Changing a minibinder against a PRC-barrel protein

Our target is a PRC-barrel domain-containing protein from a Chloroflexota bacterium.

Here is its sequence: MDGNELEEEREVAWLAMPEKAPVLGQSGEEIGRMEELLGDKEDDIFHGIVLKLARGGHKVEVAADRIPKITTRRIYTDLTADELEHLPPIK

And here is the starting binder, our first baseline: SEALRRVLWWYLGGFNPGQFGEVRRMVEELLRRVRDREIREILRRMLRRVDEKMRKYEEYRRRRQ

Predicted structure:
């Protein structure tokens, strides 16, 4: 029996993004948690997320083109540590 | 085919703006290979929809300055 379904991670559409999901940087480390989903539901256009950074706790916007993959468990970005330091905070 | 399955996944809601170039390229490649007129028309509609989504995303990005 190959029952390893408890941990199976599957890619999902942006509207199925798990709430408060861990967000990973380019190197695979957790950089924060998803706070808010941004998008145009009517036209089905993913815009991005509000990310609450683990370091510092402030929030930044991550554009959808920096988020190559969303799964049932987490959000993958291609953000580097240097880029994270220069993202403008949002209110 | 695998290419078609990937395009359908992206078209049906798996699509995000970081994948515009890849999706567009795959649809164009399918158009070069597929001969069935009805399937080609579907692929052209998909291409127009991808381009429309790209334009709207770019407009969103400009407004968020």
């Amino acid at each position: 029996m190959d029952g390893n379904e408890l941990e199976e991670e599957r890619e999902v559409a942006w509207l199925a993004m798990p709430e408060k999901a861990p967000v990973l940087g380019q190197s695979g480390e957790e950089i924060g948690r998803m706070e808010e989903l941004l998008g145009d539901k009517e036209d089905d256009i993913f815009h991005g997320i509000v990310l609450k950074l683990a370091r510092g706790g402030h929030k930044v916007e991550v554009a959808a083109d920096r988020i190559p993959k969303i799964t049932t468990r987490r959000i993958y970005t291609d953000l580097t540590a240097d880029e994270l330091e220069h993202l403008p905070p949002i209110k | 085919s695998e290419a078609l399955r990937r395009v359908l996944w992206w078209y049906l809601g798996g699509f995000n703006p970081g994948q515009f170039g890849e999706v567009r390229r795959m649809v164009e490649e399918l158009l070069r290979r597929v001969r069935d007129r009805e399937i080609r028309e579907i692929l052209r509609r998909m291409l127009r929809r991808v381009d429309e989504k790209m334009r709207k995303y770019e407009e969103y990005r400009r407004r968020r300055q």

Every structure and every effect on binding here is a computer prediction, not a measurement.

We begin with Y57V, in the binder's third helix. Y57 rests against the target's I45, H47, A64 and D65, and hydrogen-bonds to the backbone of A64 and D65. Predicted affinity decreases sharply, and the mutant cannot be placed reliably on the target. Valine probably lacks the reach, and it has no hydroxyl to offer. We keep the baseline.

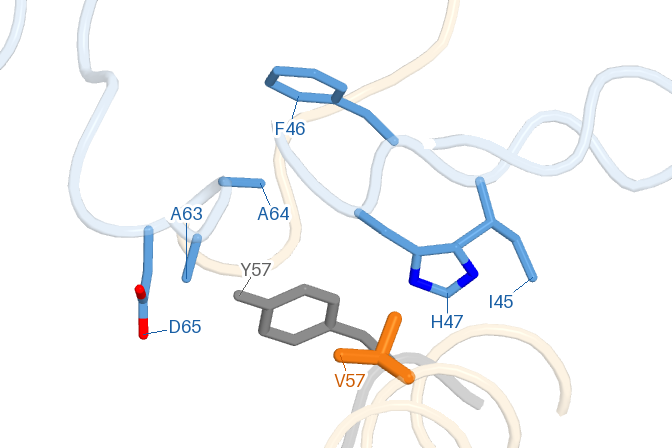
Y57V, with the old side chain gray, the new one orange, and target residues including I45, H47, A64 and D65 blue. In every panel, a dashed line is a polar contact in that particular model; the text counts only contacts that most of the models share.

One turn back, we try K53R. The lysine lies against the target's D44 and I45, forming a salt bridge with D44 and a hydrogen bond to its backbone. The result is a large decrease in predicted affinity, with no dependable bound structure. Arginine preserves the charge, so the site seems to need lysine's slimmer tip. Lysine stays.

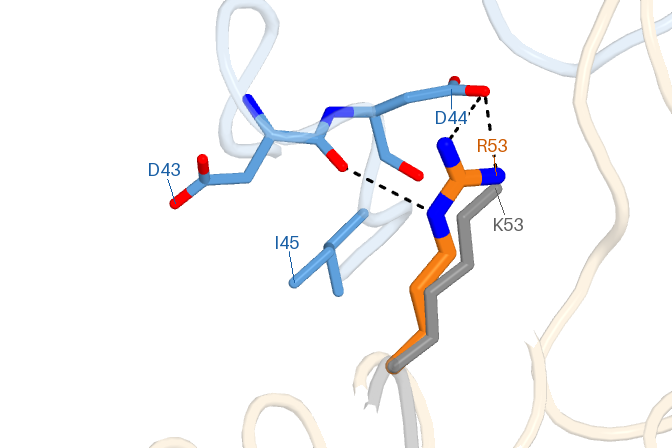
K53R beside target D43, D44 and I45.

Now we combine G18Q, in the second helix, with R49Y, Y60A and R64E in the third. G18 grazes target A64 and D65, and R49 hydrogen-bonds to the backbone of target D43. Y60 leans on target H47 and hydrogen-bonds to target E61, the salt-bridge partner of R64. Predicted affinity decreases steeply, and the binder's placement becomes uncertain. Removing a ring and facing acid with acid could both hurt. The baseline stands.

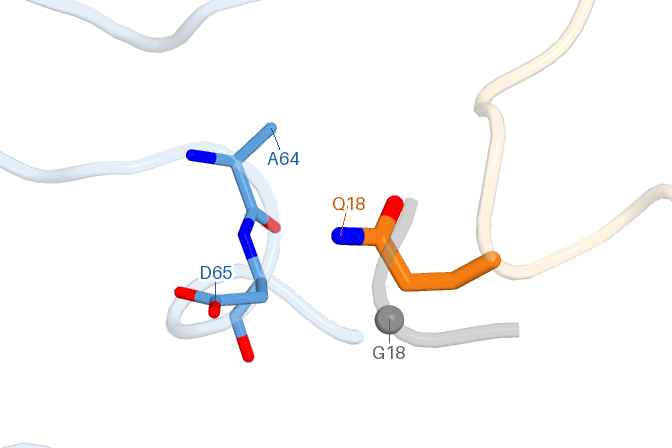
G18Q near target A64 and D65.

Consider N16D, Q19A, K56Y and Y57E together. Loop residue N16 touches target F46 and hydrogen-bonds to the backbone of target I67, while Q19 brushes target P68. K56 lies along target D43 and I45, pairing with D43's charge, and Y57 sits as we first saw it. Predicted affinity decreases greatly, leaving no trustworthy arrangement. Extra negative charge plausibly suits this acidic surface poorly, though losing Y57 might suffice. We keep none of these.

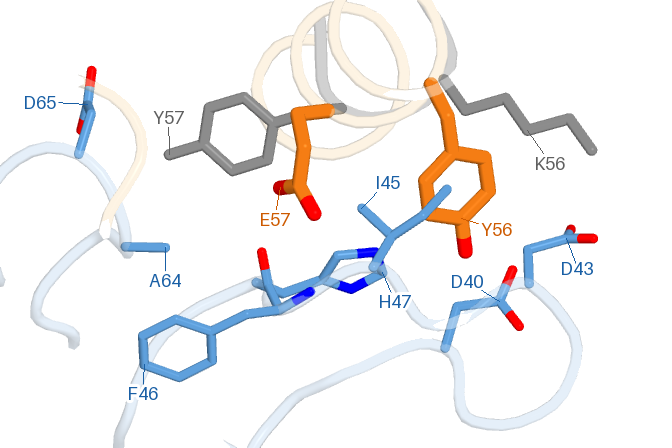
Y57E and K56Y overlaid on the baseline's pose, near target D43, I45, H47 and D65.

What about Q19E alone, in the second helix, where glutamine only skims target P68? Predicted affinity increases, and this mutant becomes the baseline. The new glutamate sits near the like-charged target E11, and binder N16 loses its hydrogen bond to target I67. These contacts do not explain the gain.

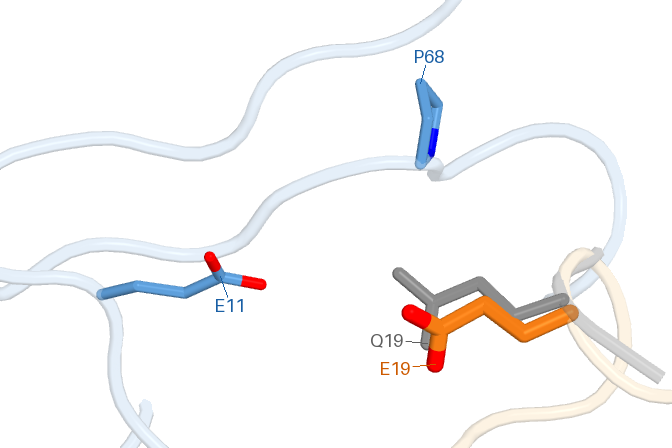
Q19E with target E11 and P68.

Next we pair G18K with Y60V. G18 just reaches target D65, while Y60 engages target H47 and E61. We see a large decrease in predicted affinity and no reliable docking, so both are dropped. Valine offers neither tyrosine's ring nor its hydroxyl, a plausible cost, but the lysine may contribute too.

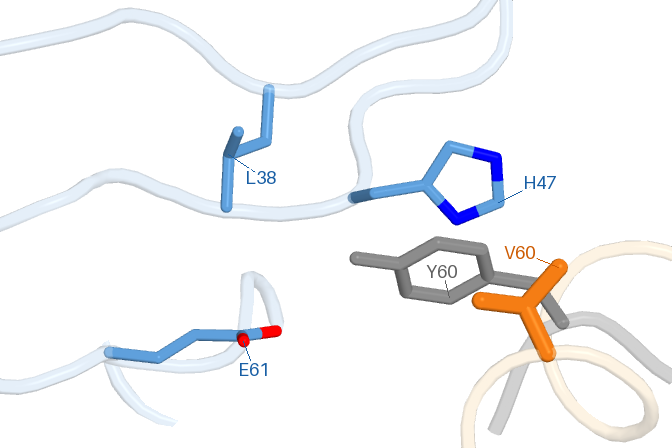
Y60V among target L38, H47 and E61.

In the first helix, we try E2R with W9F. E2 has no lasting contact, and W9 rests on target V12. Predicted affinity decreases, and the baseline holds. F9 touches target V12 and A13, binder F15 meets target I45, and binder N16 regains its hydrogen bond. However, binder K53 loses its bond to the backbone of target D44, and binder K56 its packing against target D43. Those losses may outweigh the gains.

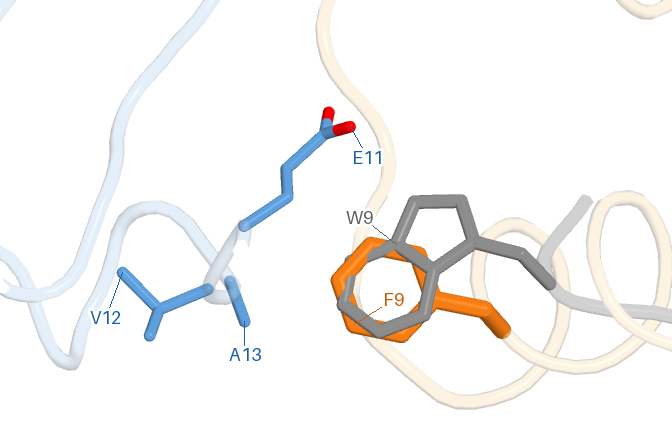
W9F beside target E11, V12 and A13.

Take G18M on its own, replacing the glycine that grazes target D65. Here predicted affinity decreases. Methionine settles against target D65 and P68, but binder N16 comes away from target F46. Perhaps this particular side chain fits only at the loop's expense. We leave it behind.

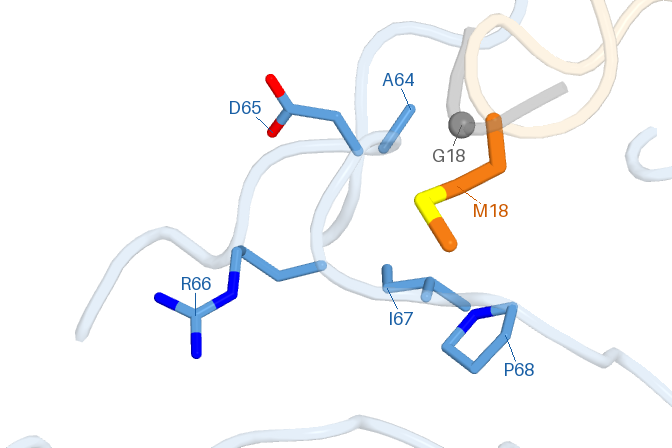
G18M along the target stretch from A64 to P68.

Another mutant carries R6N, G13R, Y57G and Y60Q. R6, in the first helix, and G13, in the loop, have no stable partners. The tyrosines both touch target H47, with Y57 hydrogen-bonding to target A64 and D65, and Y60 to target E61. Predicted affinity decreases heavily, and no convincing complex emerges. Stripping away both rings is the likeliest cause. Our baseline is unchanged.

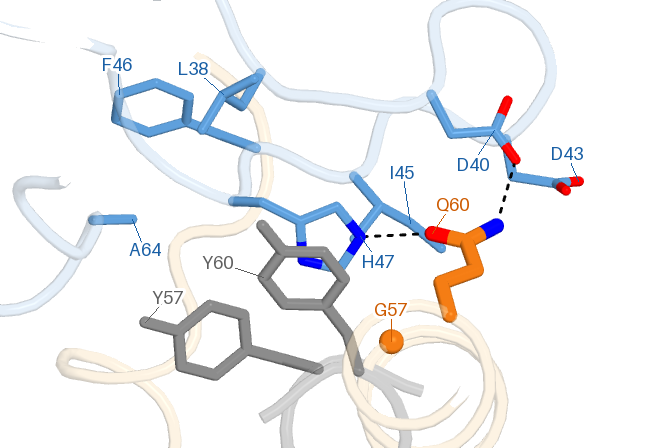
Y57G and Y60Q with target residues including I45, F46, H47 and A64.

Now take G13D, P17D, G18H and R49V. P17, starting the second helix, nestles against target F46 and A64. G13 has no regular partner, G18 skims target D65, and R49 by now only brushes target D44. There is a steep decrease in predicted affinity, with no settled placement, and we discard the set. Putting a charge in place of proline's nonpolar ring may be to blame, although that change is not isolated.

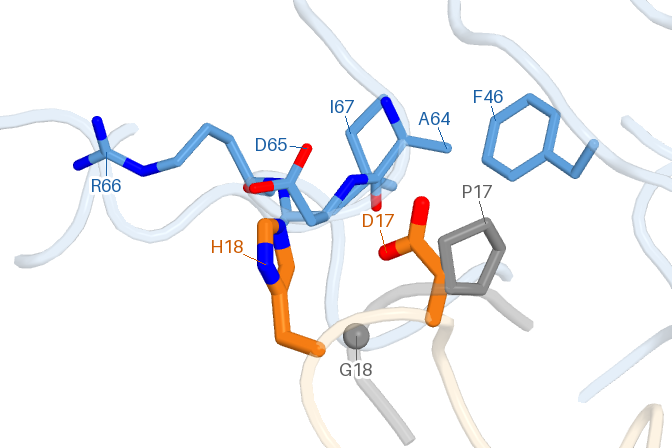
P17D and G18H overlaid on the baseline's pose, near target F46, A64 and D65.

We turn to L12R, N16G, V27S and R61M. N16 touches target F46, and R61, in the third helix, touches target A63. L12 and V27, in the first and second helices, make no sustained contact. Predicted affinity decreases sharply, and the bound structure is uncertain. Glycine might loosen the loop, and losing nonpolar residues might unsettle the fold. We stay with the baseline.

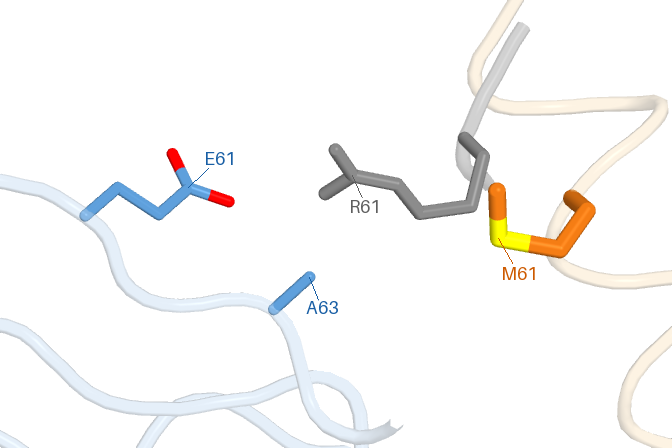
R61M near target E61 and A63.

Then come G14S in the loop and E28I in the second helix, where neither old residue holds on to the target. Predicted affinity increases, and both join Q19E in the baseline. S14 hydrogen-bonds to target D44, while I28 finds no lasting partner. A small hydroxyl suits a carboxylate, making serine the likelier contributor, but we cannot separate the two.

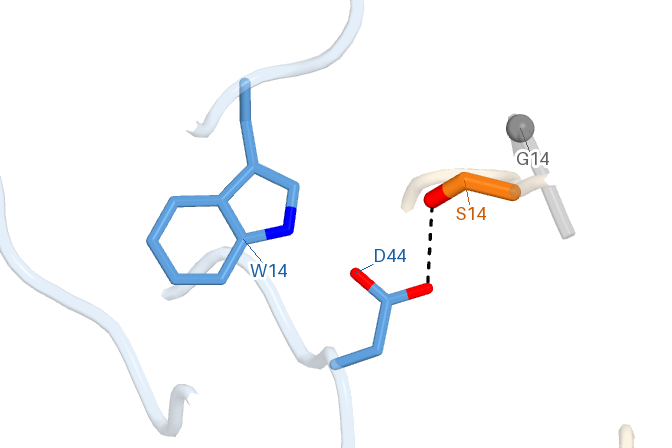
G14S with target W14 and D44.

Suppose we combine K53R and Y60N. K53 still engages target D44 and I45, and Y60 target H47 and E61. Predicted affinity decreases by a wide margin, without a credible bound arrangement, and neither change is kept. K53R was very costly alone, so we learn little about the asparagine.

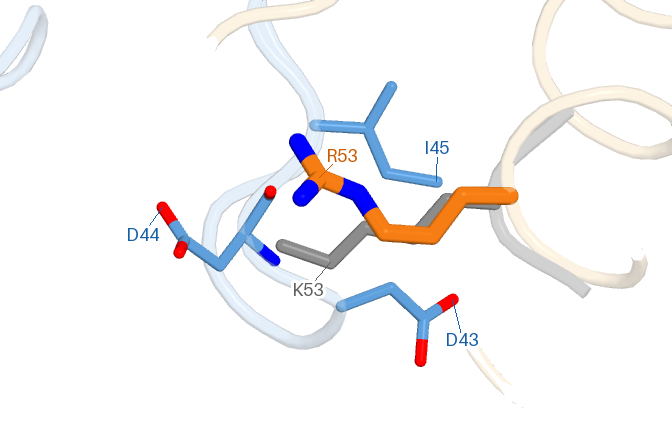
K53R overlaid on the baseline's pose, beside target D43, D44 and I45.

Our next mutant spans all three helices, with A3E, G18Y, R44E and E52S. Of the old residues, only G18 has even a light regular contact, with target D65. Predicted affinity increases, and all four enter the baseline. Y18 lies across target D65, R66, I67 and P68. Binder P17 now also reaches D65, and binder E19 is again near target E11. A flat ring may cover this loop better than flexible methionine does, though the other changes could share the credit.

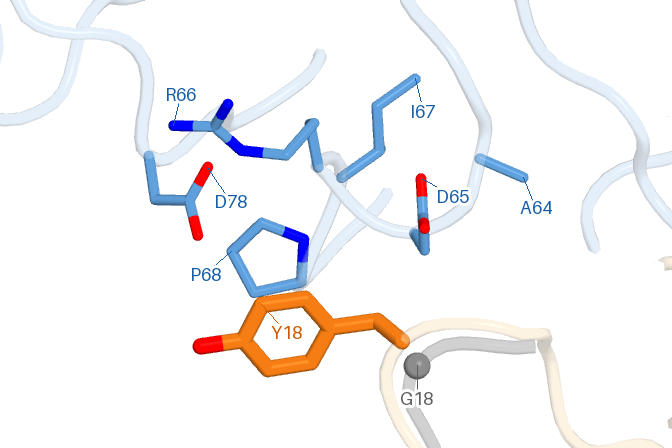
G18Y with target A64 through P68, and D78.

From there we try N16G, Y18A, E44R and R61M. N16 touches target F46, Y18 covers that target loop, R61 now forms a salt bridge with target E61, and binder E44 has no steady partner. The decrease in predicted affinity is large, and the baseline remains. G16 lets go, A18 keeps only target D65 and P68, and R44 stays unengaged. M61 trades the salt bridge for contact with target A63, while binder R64 gains packing against target E61. The lost packing and charge pairing probably add up.

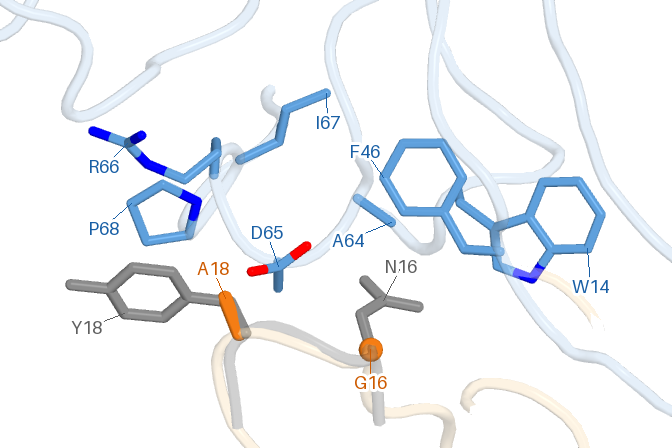
Y18A and N16G with target residues including F46, D65 and P68.

Now consider P17Y with K53H. P17 sits against target F46, A64 and D65, while K53 bonds to target D44 and touches target I45. Predicted affinity decreases greatly, and the mutant has no reliable position. Tyrosine may be too bulky here, and histidine too short and too weakly charged. Neither is carried forward.

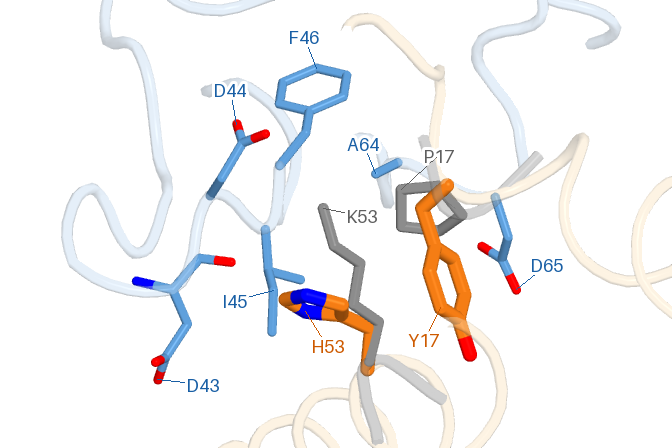
K53H and P17Y overlaid on the baseline's pose, near target D44, I45, F46 and A64.

The best design therefore carries A3E, G14S, G18Y, Q19E, E28I, R44E and E52S, with a confidently modelled interface and a large increase in predicted affinity over the start.

Its sequence is: SEELRRVLWWYLGSFNPYEFGEVRRMVIELLRRVRDREIREILERMLRRVDSKMRKYEEYRRRRQ

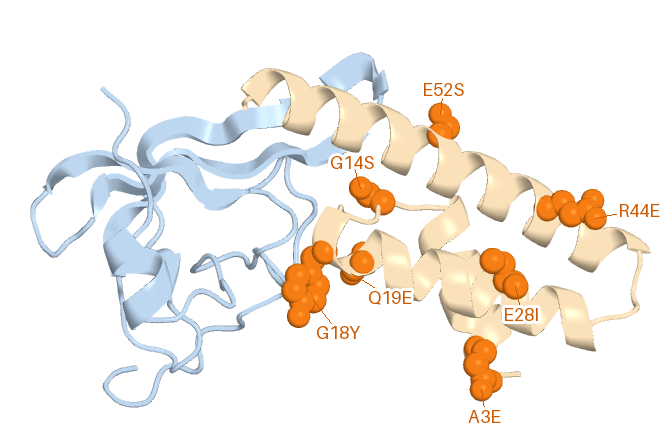
The whole final complex, with the target pale blue, the binder pale orange, and side chains that differ from the start as orange spheres.

So what does this target want? The predictions favor a third helix with lysine at 53, against target D44 and I45, and tyrosine at 57, reaching the backbone of target A64 and D65. Single changes support both. With less direct evidence, they favor binder Y60 against target H47, and positive side chains at binder positions 56, 61 and 64 facing target D43 and E61.

Around the binder's loop, they favor serine at 14 for target D44, asparagine and proline at 16 and 17 against target F46, and tyrosine at 18 across target D65 to P68, all judged from combined changes. Glutamate at 19 helps for reasons the contacts leave open. The predictions argue against arginine at 53, methionine at 18 and shrinking the third helix's tyrosines, and, more tentatively, against placing acids opposite the target's E61 and D65.